The target is small ribosomal subunit protein bS6 from Bacillota: MVIYPPNLEEEELEAAKEKLKQTVTDNGGKLGEIKEMGKRRLAYEINNLREGIYQVVNFEAENPDVVNELDRVIKIDDRYVRHLIVNMTKDRKE

The starting binder is an antibody Fv: VH: EVQLEQSGAELMKPGASVKISCKATGYIDPFDFVEWIKQRPGHSLEWIGEILPILNEAYYNEKVKGKVTFTADASSNTAYMQLSSLTSEDSAVYYCARNSGYIEYWGQGTTLTVSS VL: DIELTQSPATLSVTPGDSVSLSCRASQSISRNLHWYQQKSHESPRLLIKYASTLLSGIPSRFSGSGSGTDFTLSINSVETEDFGVYFCQQGYSTPFTFGGGTKLDIK

Predicted structure:
């Protein structure tokens, strides 16, 4: 899950989304379903923002390189407000 | 596919509190929001708010702030809505629903009746 | 808050008629508009997501169109099972909001 600033220009927002997808594929990951969750209020203020654009990106990875590079890329780029990466390889439905 | 099962109907007196549960079964995306929606008889649907269960972070419609509390237990895939200081205005059917970018899966609804 | 205005409030038709239901947003919501059907004593059922994308299992007689502020749900050749209330809902930004509904009634 990734949160973008609410006031990015359309071109800049799409560039940030594309960079995220490219980071997955460049590091041996396979993109899955991408969910656009919309603009939402944040639970608390982050970087003087009270709203953010939420996106969920699913991907498959066989090693930690994808996760580590995603974490690094997101942390150094101000176009990403918040992120959370969750490992879903264990089947927990039941 | 996900199925949502809500707790049963409630008959309450003014001033009481009630907690409605919403259990998810089937395939569950941990980043789906759980939406809570109110419908009074003969009225439209009113969004109360949502919770992101993996973070246990709730987002409320400002119109209901102080009335409602959302919680979630991610290990049991169950979300909860608590209504406090009940009045007759709280009498409605309450739905939970899951949002994965659009609201597709709905619980069966929980009827709350508040009468003196 | 983004207000959604549905019209007409009630629409009485005979099975076999074709109808259009209107939803107007108070500001642009792009295509983030969804249509639901609610029958008496039932939960809402999602028919169309993102203005025009029909959900799996929904009959092809349903279609949606629009972008920005003006949206339409169309039903070709209404069937008896189609009677109920139709709501639009915006998912563009919180608080999410619903239209007042259009009741589709048998004439």

The site spans the target's strands and adjoining loops. Target Arg40 pairs with heavy-chain Glu35 and Glu50, target Lys35 and Arg82 form further salt bridges, and target Met1, Val56, Leu84 and Val86 offer a hydrophobic patch. The light chain hydrogen-bonds to the target's backbone between Glu36 and Arg41.

All structures and binding effects here are computed, and none is measured in an experiment. Numbering runs sequentially along each chain. Each mutant is built from and compared with the incumbent, the best design so far.

## Mutant 1

Q: Heavy-chain Ile54 rests on target Leu84 and Val86, while heavy-chain Asn99 grazes target Met37 and Arg40. Do Ile54→Phe and Asn99→Phe cost any binding?

A: No, predicted binding holds about level, and the starting design remains the incumbent. Both rings pack on their predecessors' partners, and heavy-chain Tyr27 picks up target Met88. The added packing brings no evident net benefit.

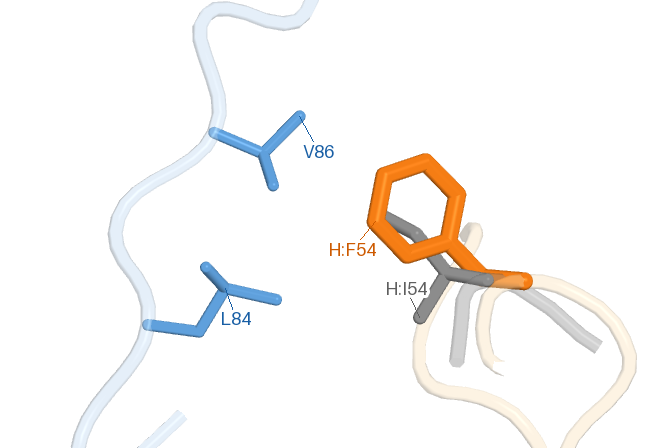
Heavy-chain Ile54→Phe beside target Leu84 and Val86, with the old side chain gray, the new one orange and target residues blue. Here and below, any dashes link polar atoms that lie close in one sampled model; the text follows the consensus of the predictions, so the two can differ.

## Mutant 2

Q: Heavy-chain Tyr59 lies against target Arg41, Leu42 and Ala43, and light-chain Asn32 has no lasting contact. Does binding survive Tyr59→Phe and Asn32→Tyr intact?

A: Yes, and it is predicted to improve, so both swaps carry forward. Heavy-chain Phe59 keeps the same partners and light-chain Tyr32 brushes target Glu36, although light-chain Thr94 loses its hydrogen bond to the backbone of target Arg41. The lost hydroxyl seems unnecessary for packing, but either swap could account for the gain.

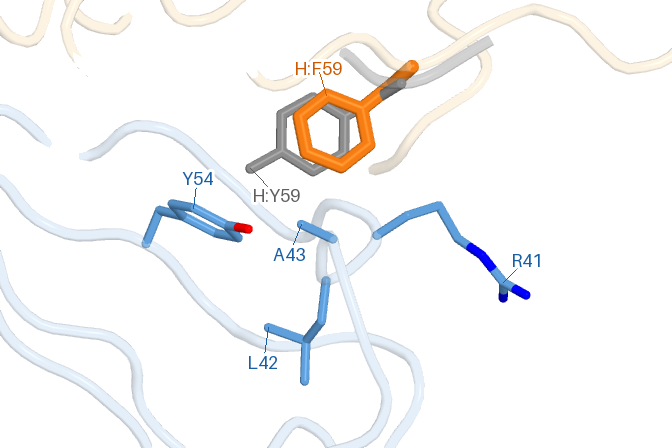
Heavy-chain Tyr59→Phe with target Arg41, Leu42, Ala43 and Tyr54.

## Mutant 3

Q: Heavy-chain Tyr27 touches target Met88, heavy-chain Glu57 meets target Ala43 and pairs with Arg82, and light-chain Phe96 leans on target Arg40. Are Tyr27→Val, Glu57→Arg and Phe96→Met likely to reinforce the interaction?

A: No, they are predicted to undermine it, and the incumbent stays. Heavy-chain Val27 loses contact, heavy-chain Arg57 keeps only target Ala43, and light-chain Met96 scarcely reaches target Arg40. The broken salt bridge and thinner packing may both contribute.

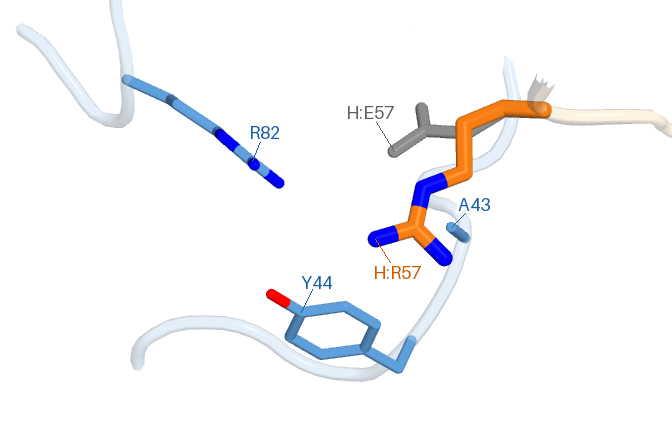
Heavy-chain Glu57→Arg with target Ala43, Tyr44 and Arg82.

## Mutant 4

Q: Heavy-chain Asp29 forms a salt bridge with target Lys35, and heavy-chain Phe59 covers target Arg41 through Ala43. Would Asp29→Ser and Phe59→Tyr tighten or loosen the grip?

A: Loosen it, in the model, so neither is kept. Heavy-chain Ser29 only skims target Lys35. Heavy-chain Tyr59 packs as before, and light-chain Thr94 regains its bond to target Arg41. Losing the charge pair is a plausible cost, though the returning tyrosine may share the blame.

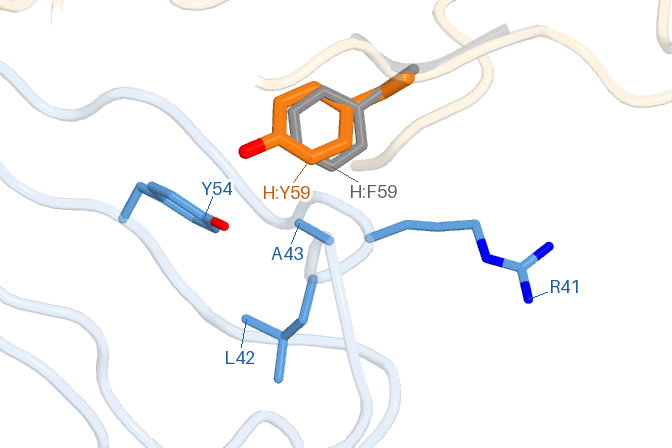
Heavy-chain Phe59→Tyr with target Arg41, Leu42, Ala43 and Tyr54.

## Mutant 5

Q: Heavy-chain Phe59 spans target Arg41 through Ala43, and heavy-chain Ser100 sits against target Lys35. With Phe59→Tyr and Ser100→Gly, does the binder become less sticky?

A: Yes, it is computed to be less sticky, and the incumbent stands. Heavy-chain Tyr59 now holds only target Arg41, while heavy-chain Gly100 grazes target Lys35 and Met37. Reduced packing at both positions, perhaps with a floppier loop, could explain the loss.

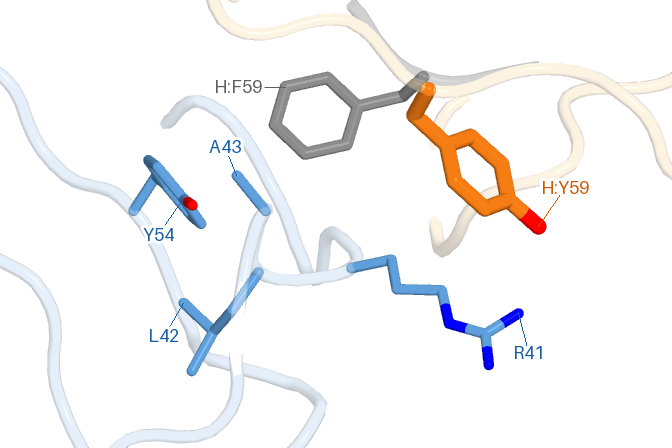
Heavy-chain Phe59→Tyr beside target Arg41, Leu42, Ala43 and Tyr54.

## Mutant 6

Q: Heavy-chain Phe33 nestles among target Met37, Arg40 and Tyr54. Does Phe33→Lys cost any binding?

A: Yes, the predicted loss is large, and the swap is dropped. No reliable bound arrangement emerges, so the new contacts are unknown. Lysine presumably fits poorly because it removes an aromatic surface and brings positive charge toward target Arg40.

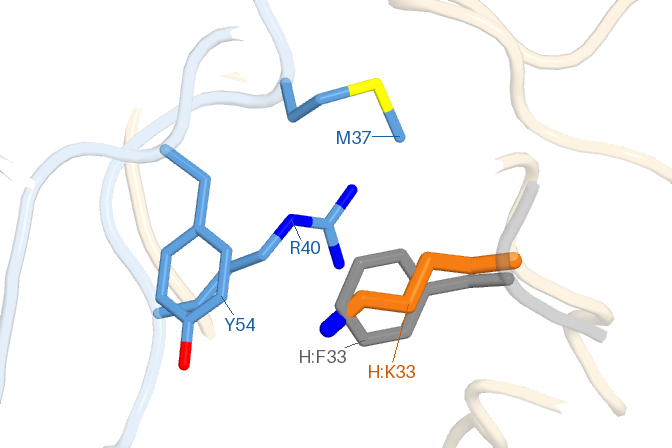
Heavy-chain Phe33→Lys with target Met37, Arg40 and Tyr54.

## Mutant 7

Q: Light-chain Phe96 presses against target Arg40. Does binding survive Phe96→Ile intact?

A: Yes, modelled binding improves, and this mutant becomes the incumbent. Light-chain Ile96 makes no persistent contact with the target, so the contacts do not explain the gain.

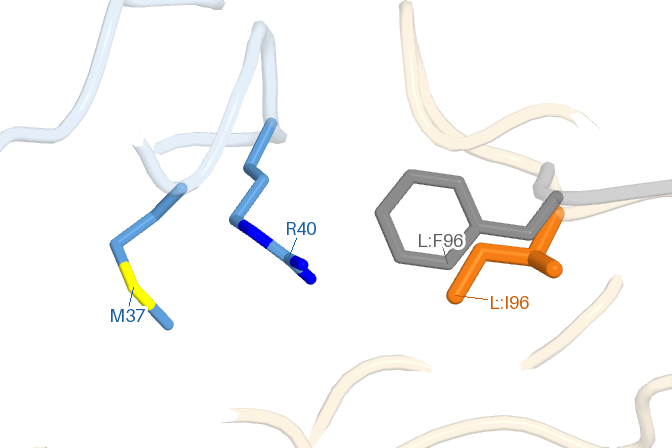
Light-chain Phe96→Ile with target Met37 and Arg40.

## Mutant 8

Q: Heavy-chain Phe31 covers target Met1, Val56, Leu84 and Val86, whereas heavy-chain Val34 and light-chain Ile96 lack stable target contacts. Are Phe31→Val, Val34→Ile and Ile96→Phe likely to reinforce the interaction?

A: No, they are predicted to undermine it severely, and the incumbent remains. Heavy-chain Val31 reaches only target Val56, and heavy-chain Ile34 finds no partner. Light-chain Phe96 returns to target Arg40, and light-chain Tyr32 settles on target Glu36. Uncovering the hydrophobic patch may hurt, but so might extra bulk within the binder at position 34.

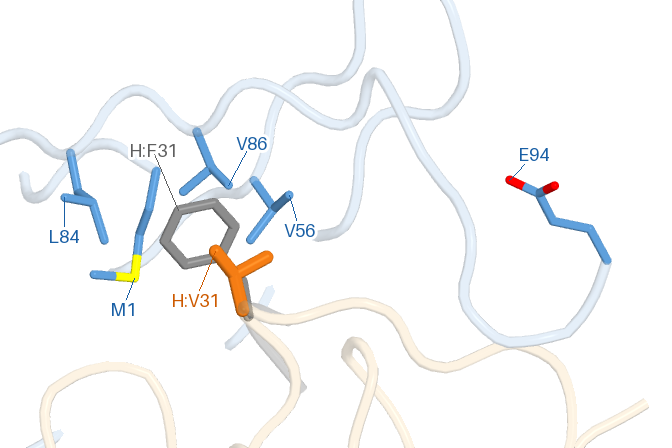
Heavy-chain Phe31→Val with target Met1, Val56, Leu84 and Val86.

## Mutant 9

Q: Heavy-chain Leu52 contacts target Met1, heavy-chain Phe59 covers target Arg41 through Ala43, and heavy-chain Gly101 skims target Glu36 and Met37. Would Leu52→Met, Phe59→Ser and Gly101→Leu tighten or loosen the grip?

A: Loosen it greatly, by prediction, so none is kept. Heavy-chain Met52 retains target Met1, heavy-chain Ser59 merely brushes target Arg41, and heavy-chain Leu101 meets target Arg40. Light-chain Thr94 regains its bond to target Arg41, but heavy-chain Ser100 leaves target Lys35, and light-chain Tyr92 and Ser93 release target Lys39. The missing ring and a crowded loop are both plausible causes.

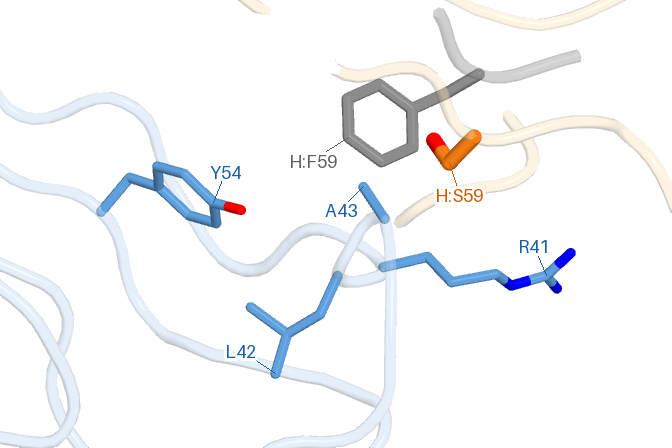
Heavy-chain Phe59→Ser with target Arg41, Leu42, Ala43 and Tyr54.

## Mutant 10

Q: Heavy-chain Ser100 rests against target Lys35. Does Ser100→Asp make the binder less sticky?

A: Yes, less sticky in the model, and the incumbent stays. Heavy-chain Asp100 touches target Lys35 without forming a salt bridge. The acid may pay for shedding water while gaining no charge pair in return.

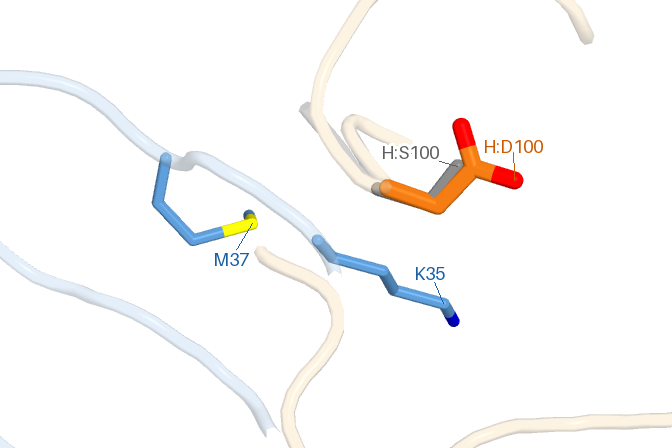
Heavy-chain Ser100→Asp with target Lys35 and Met37.

## Mutant 11

Q: Heavy-chain Phe31 covers the hydrophobic patch, heavy-chain Asn99 grazes target Met37 and Arg40, and light-chain Ile96 has no lasting contact. Do Phe31→Val, Asn99→Asp and Ile96→Phe cost any binding?

A: No, predicted binding rises, and all three swaps enter the incumbent. Heavy-chain Asp99 forms a salt bridge with target Arg40, which light-chain Phe96 again touches. Heavy-chain Val31 keeps only target Val56, while light-chain Tyr32 settles on target Glu36 and Gly38. Mutant 8 shares two of these swaps, which points to the new salt bridge, although its additional heavy-chain Val34→Ile prevents a clean comparison.

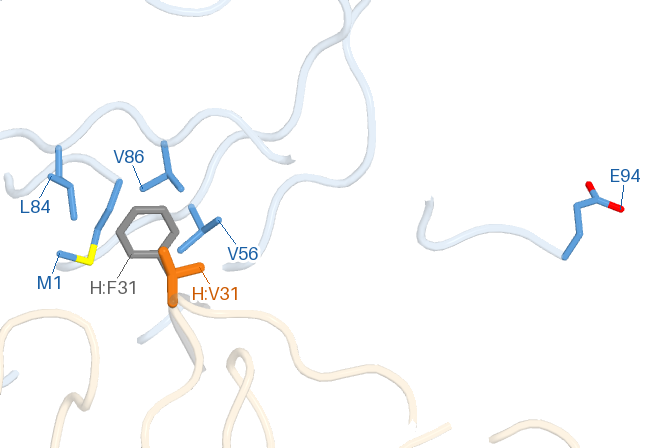
Heavy-chain Phe31→Val beside target Met1, Val56, Leu84 and Val86.

## Mutant 12

Q: Heavy-chain Glu57 touches target Ala43 and pairs with target Arg82. Does binding survive Glu57→Tyr intact?

A: No, it is expected to weaken, so glutamate stays. Heavy-chain Tyr57 lies against both residues and hydrogen-bonds to target Arg82. A neutral hydrogen bond and added packing apparently fail to replace the salt bridge.

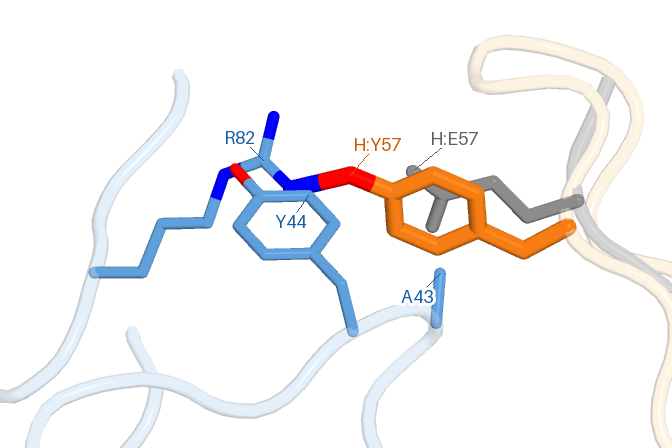
Heavy-chain Glu57→Tyr with target Ala43, Tyr44 and Arg82.

## Mutant 13

Q: Light-chain Ser93 sits against target Lys39. Is Ser93→Asp likely to reinforce the interaction?

A: No, the modelled interaction is undermined, and serine stays. Light-chain Asp93 gains a salt bridge with target Lys39 but lies near target Glu51. Light-chain Tyr92 loses its backbone bond to target Lys39, and light-chain Tyr32 loses its packing. Repulsion between the acids and these neighboring losses probably outweigh the new pair.

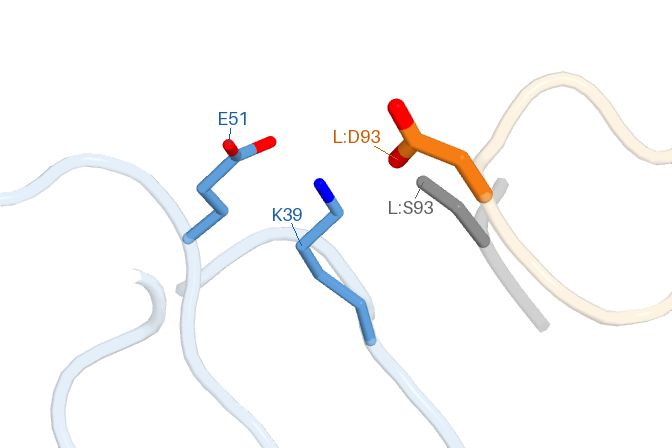
Light-chain Ser93→Asp with target Lys39 and Glu51.

## Mutant 14

Q: Heavy-chain Phe33 contacts target Met37, Arg40 and Tyr54, heavy-chain Asp99 pairs with target Arg40, and light-chain Tyr32 covers target Glu36 and Gly38. Would Phe33→Tyr, Asp99→Glu and Tyr32→Arg tighten or loosen the grip?

A: Loosen it sharply, as computed, and the incumbent stands. The complex is too uncertain to read contacts from. The space around target Arg40 may not tolerate slightly larger side chains, but the light-chain swap could equally be responsible.

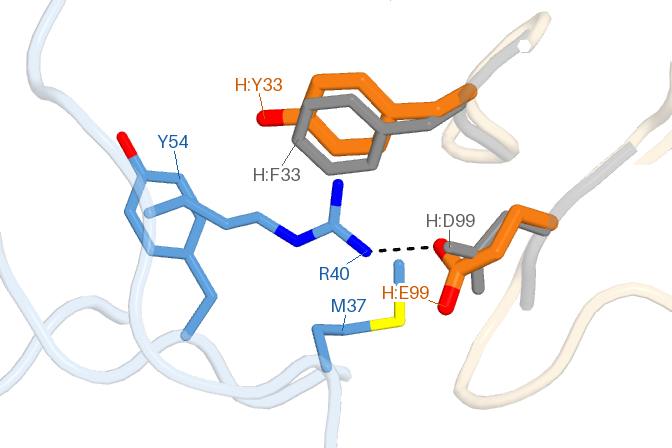
Heavy-chain Phe33→Tyr and Asp99→Glu with target Met37, Arg40 and Tyr54.

## Mutant 15

Q: Heavy-chain Leu55 leans on target Leu84, and heavy-chain Tyr102 just reaches target Glu33. With Leu55→Asn and Tyr102→Lys, does the binder become less sticky?

A: Yes, predicted stickiness falls, and neither swap is kept. Heavy-chain Asn55 only brushes target Arg82, and heavy-chain Lys102 finds no partner. Giving up a hydrophobic contact without gaining a charge pair is a likely reason.

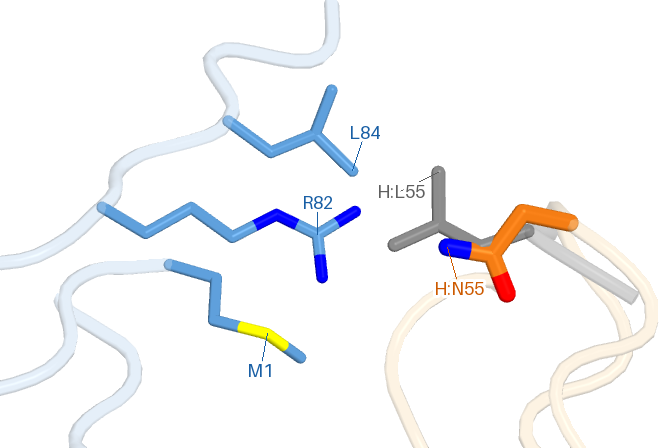
Heavy-chain Leu55→Asn with target Met1, Arg82 and Leu84.

## Mutant 16

Q: Heavy-chain Phe59 spans target Arg41 through Ala43, heavy-chain Ser100 meets target Lys35, and light-chain Phe96 flanks target Arg40. Do Phe59→Tyr, Ser100→Trp and Phe96→Arg cost any binding?

A: Yes, a great deal in the model, and the incumbent remains. Both heavy-chain positions keep their partners. Light-chain Arg96 hydrogen-bonds to the backbone of target Met37 and Lys39 but sits close to target Arg40, and light-chain Tyr32 loses its packing. Repulsion between the arginines plausibly contributes.

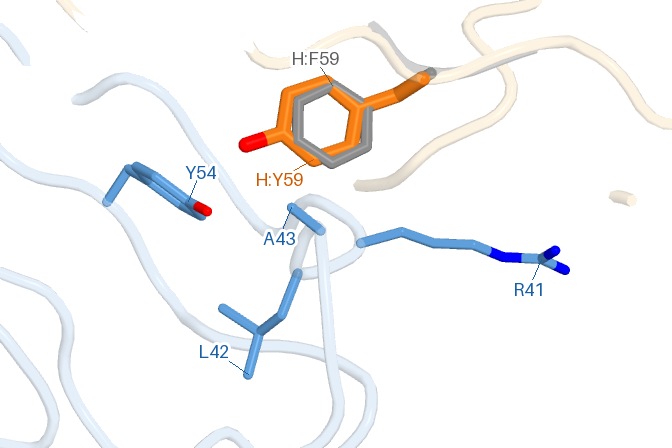
Heavy-chain Phe59→Tyr near target Arg41, Leu42, Ala43 and Tyr54.

## Mutant 17

Q: Heavy-chain Glu35 pairs with target Arg40, and light-chain Tyr32 lies over target Glu36 and Gly38. Are Glu35→Arg and Tyr32→Ile likely to reinforce the interaction?

A: No, they are predicted to weaken it greatly, and both are dropped. Heavy-chain Arg35 has no stable target contact, and light-chain Ile32 keeps only target Glu36. Heavy-chain Pro30 and Val31 gain contacts on the hydrophobic patch, but heavy-chain Phe33 loses target Tyr54, and heavy-chain Phe59 loses target Leu42 and Ala43. The charge reversal may shift the whole fit.

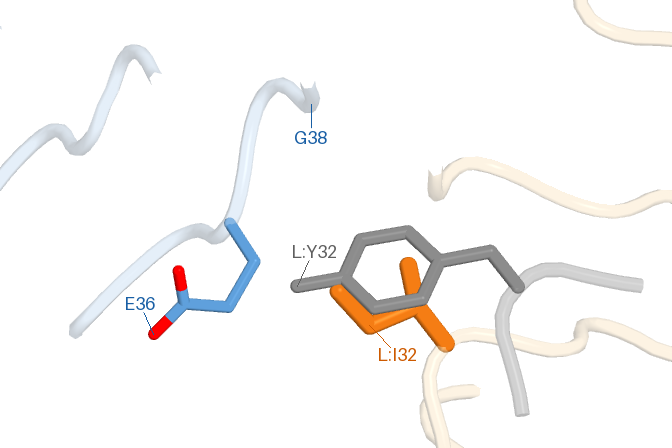
Light-chain Tyr32→Ile with target Glu36 and Gly38.

## What the target wants

Mutant 11 is the best design overall: VH: EVQLEQSGAELMKPGASVKISCKATGYIDPVDFVEWIKQRPGHSLEWIGEILPILNEAFYNEKVKGKVTFTADASSNTAYMQLSSLTSEDSAVYYCARDSGYIEYWGQGTTLTVSS VL: DIELTQSPATLSVTPGDSVSLSCRASQSISRYLHWYQQKSHESPRLLIKYASTLLSGIPSRFSGSGSGTDFTLSINSVETEDFGVYFCQQGYSTPFTFGGGTKLDIK

It differs from the start by heavy-chain Phe31→Val, Tyr59→Phe and Asn99→Asp, plus light-chain Asn32→Tyr. Its predicted binding is far better than the start's, with moderate confidence in the modelled interface.

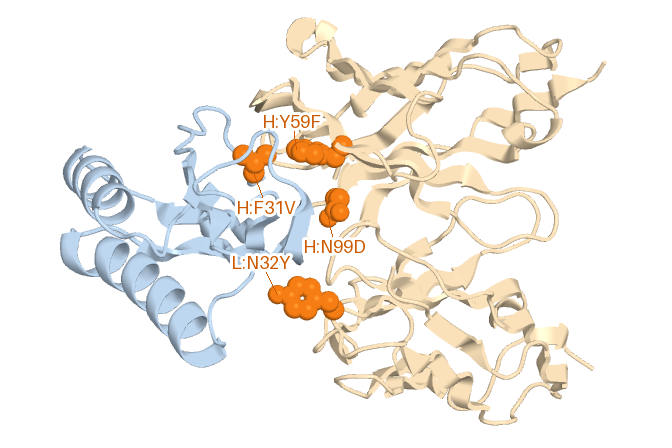
The final complex, with the target pale blue, the binder pale orange and side chains that differ from the start as orange spheres.

The predictions favor surrounding target Arg40 with acids, at heavy-chain Glu35, Glu50 and Asp99, alongside the ring of heavy-chain Phe33. They also favor keeping heavy-chain Glu57 paired with target Arg82 and, less certainly, heavy-chain Asp29 with target Lys35.

Around these charges, the preferred design has nonpolar side chains at heavy-chain 31, 52, 54 and 55, phenylalanine at heavy-chain 59 and tyrosine at light-chain 32. It keeps small, neutral serines at heavy-chain 100 and light-chain 93, and backbone hydrogen bonds from light-chain Tyr92 and Thr94 to target Lys39. Light-chain 96 accepts phenylalanine or isoleucine, depending on the design.

The predictions argue against positive charge near target Arg40 and against trading away established salt bridges. They also discourage adding an acid merely because a target lysine is close, since even a new salt bridge can come with a net loss when neighboring contacts give way.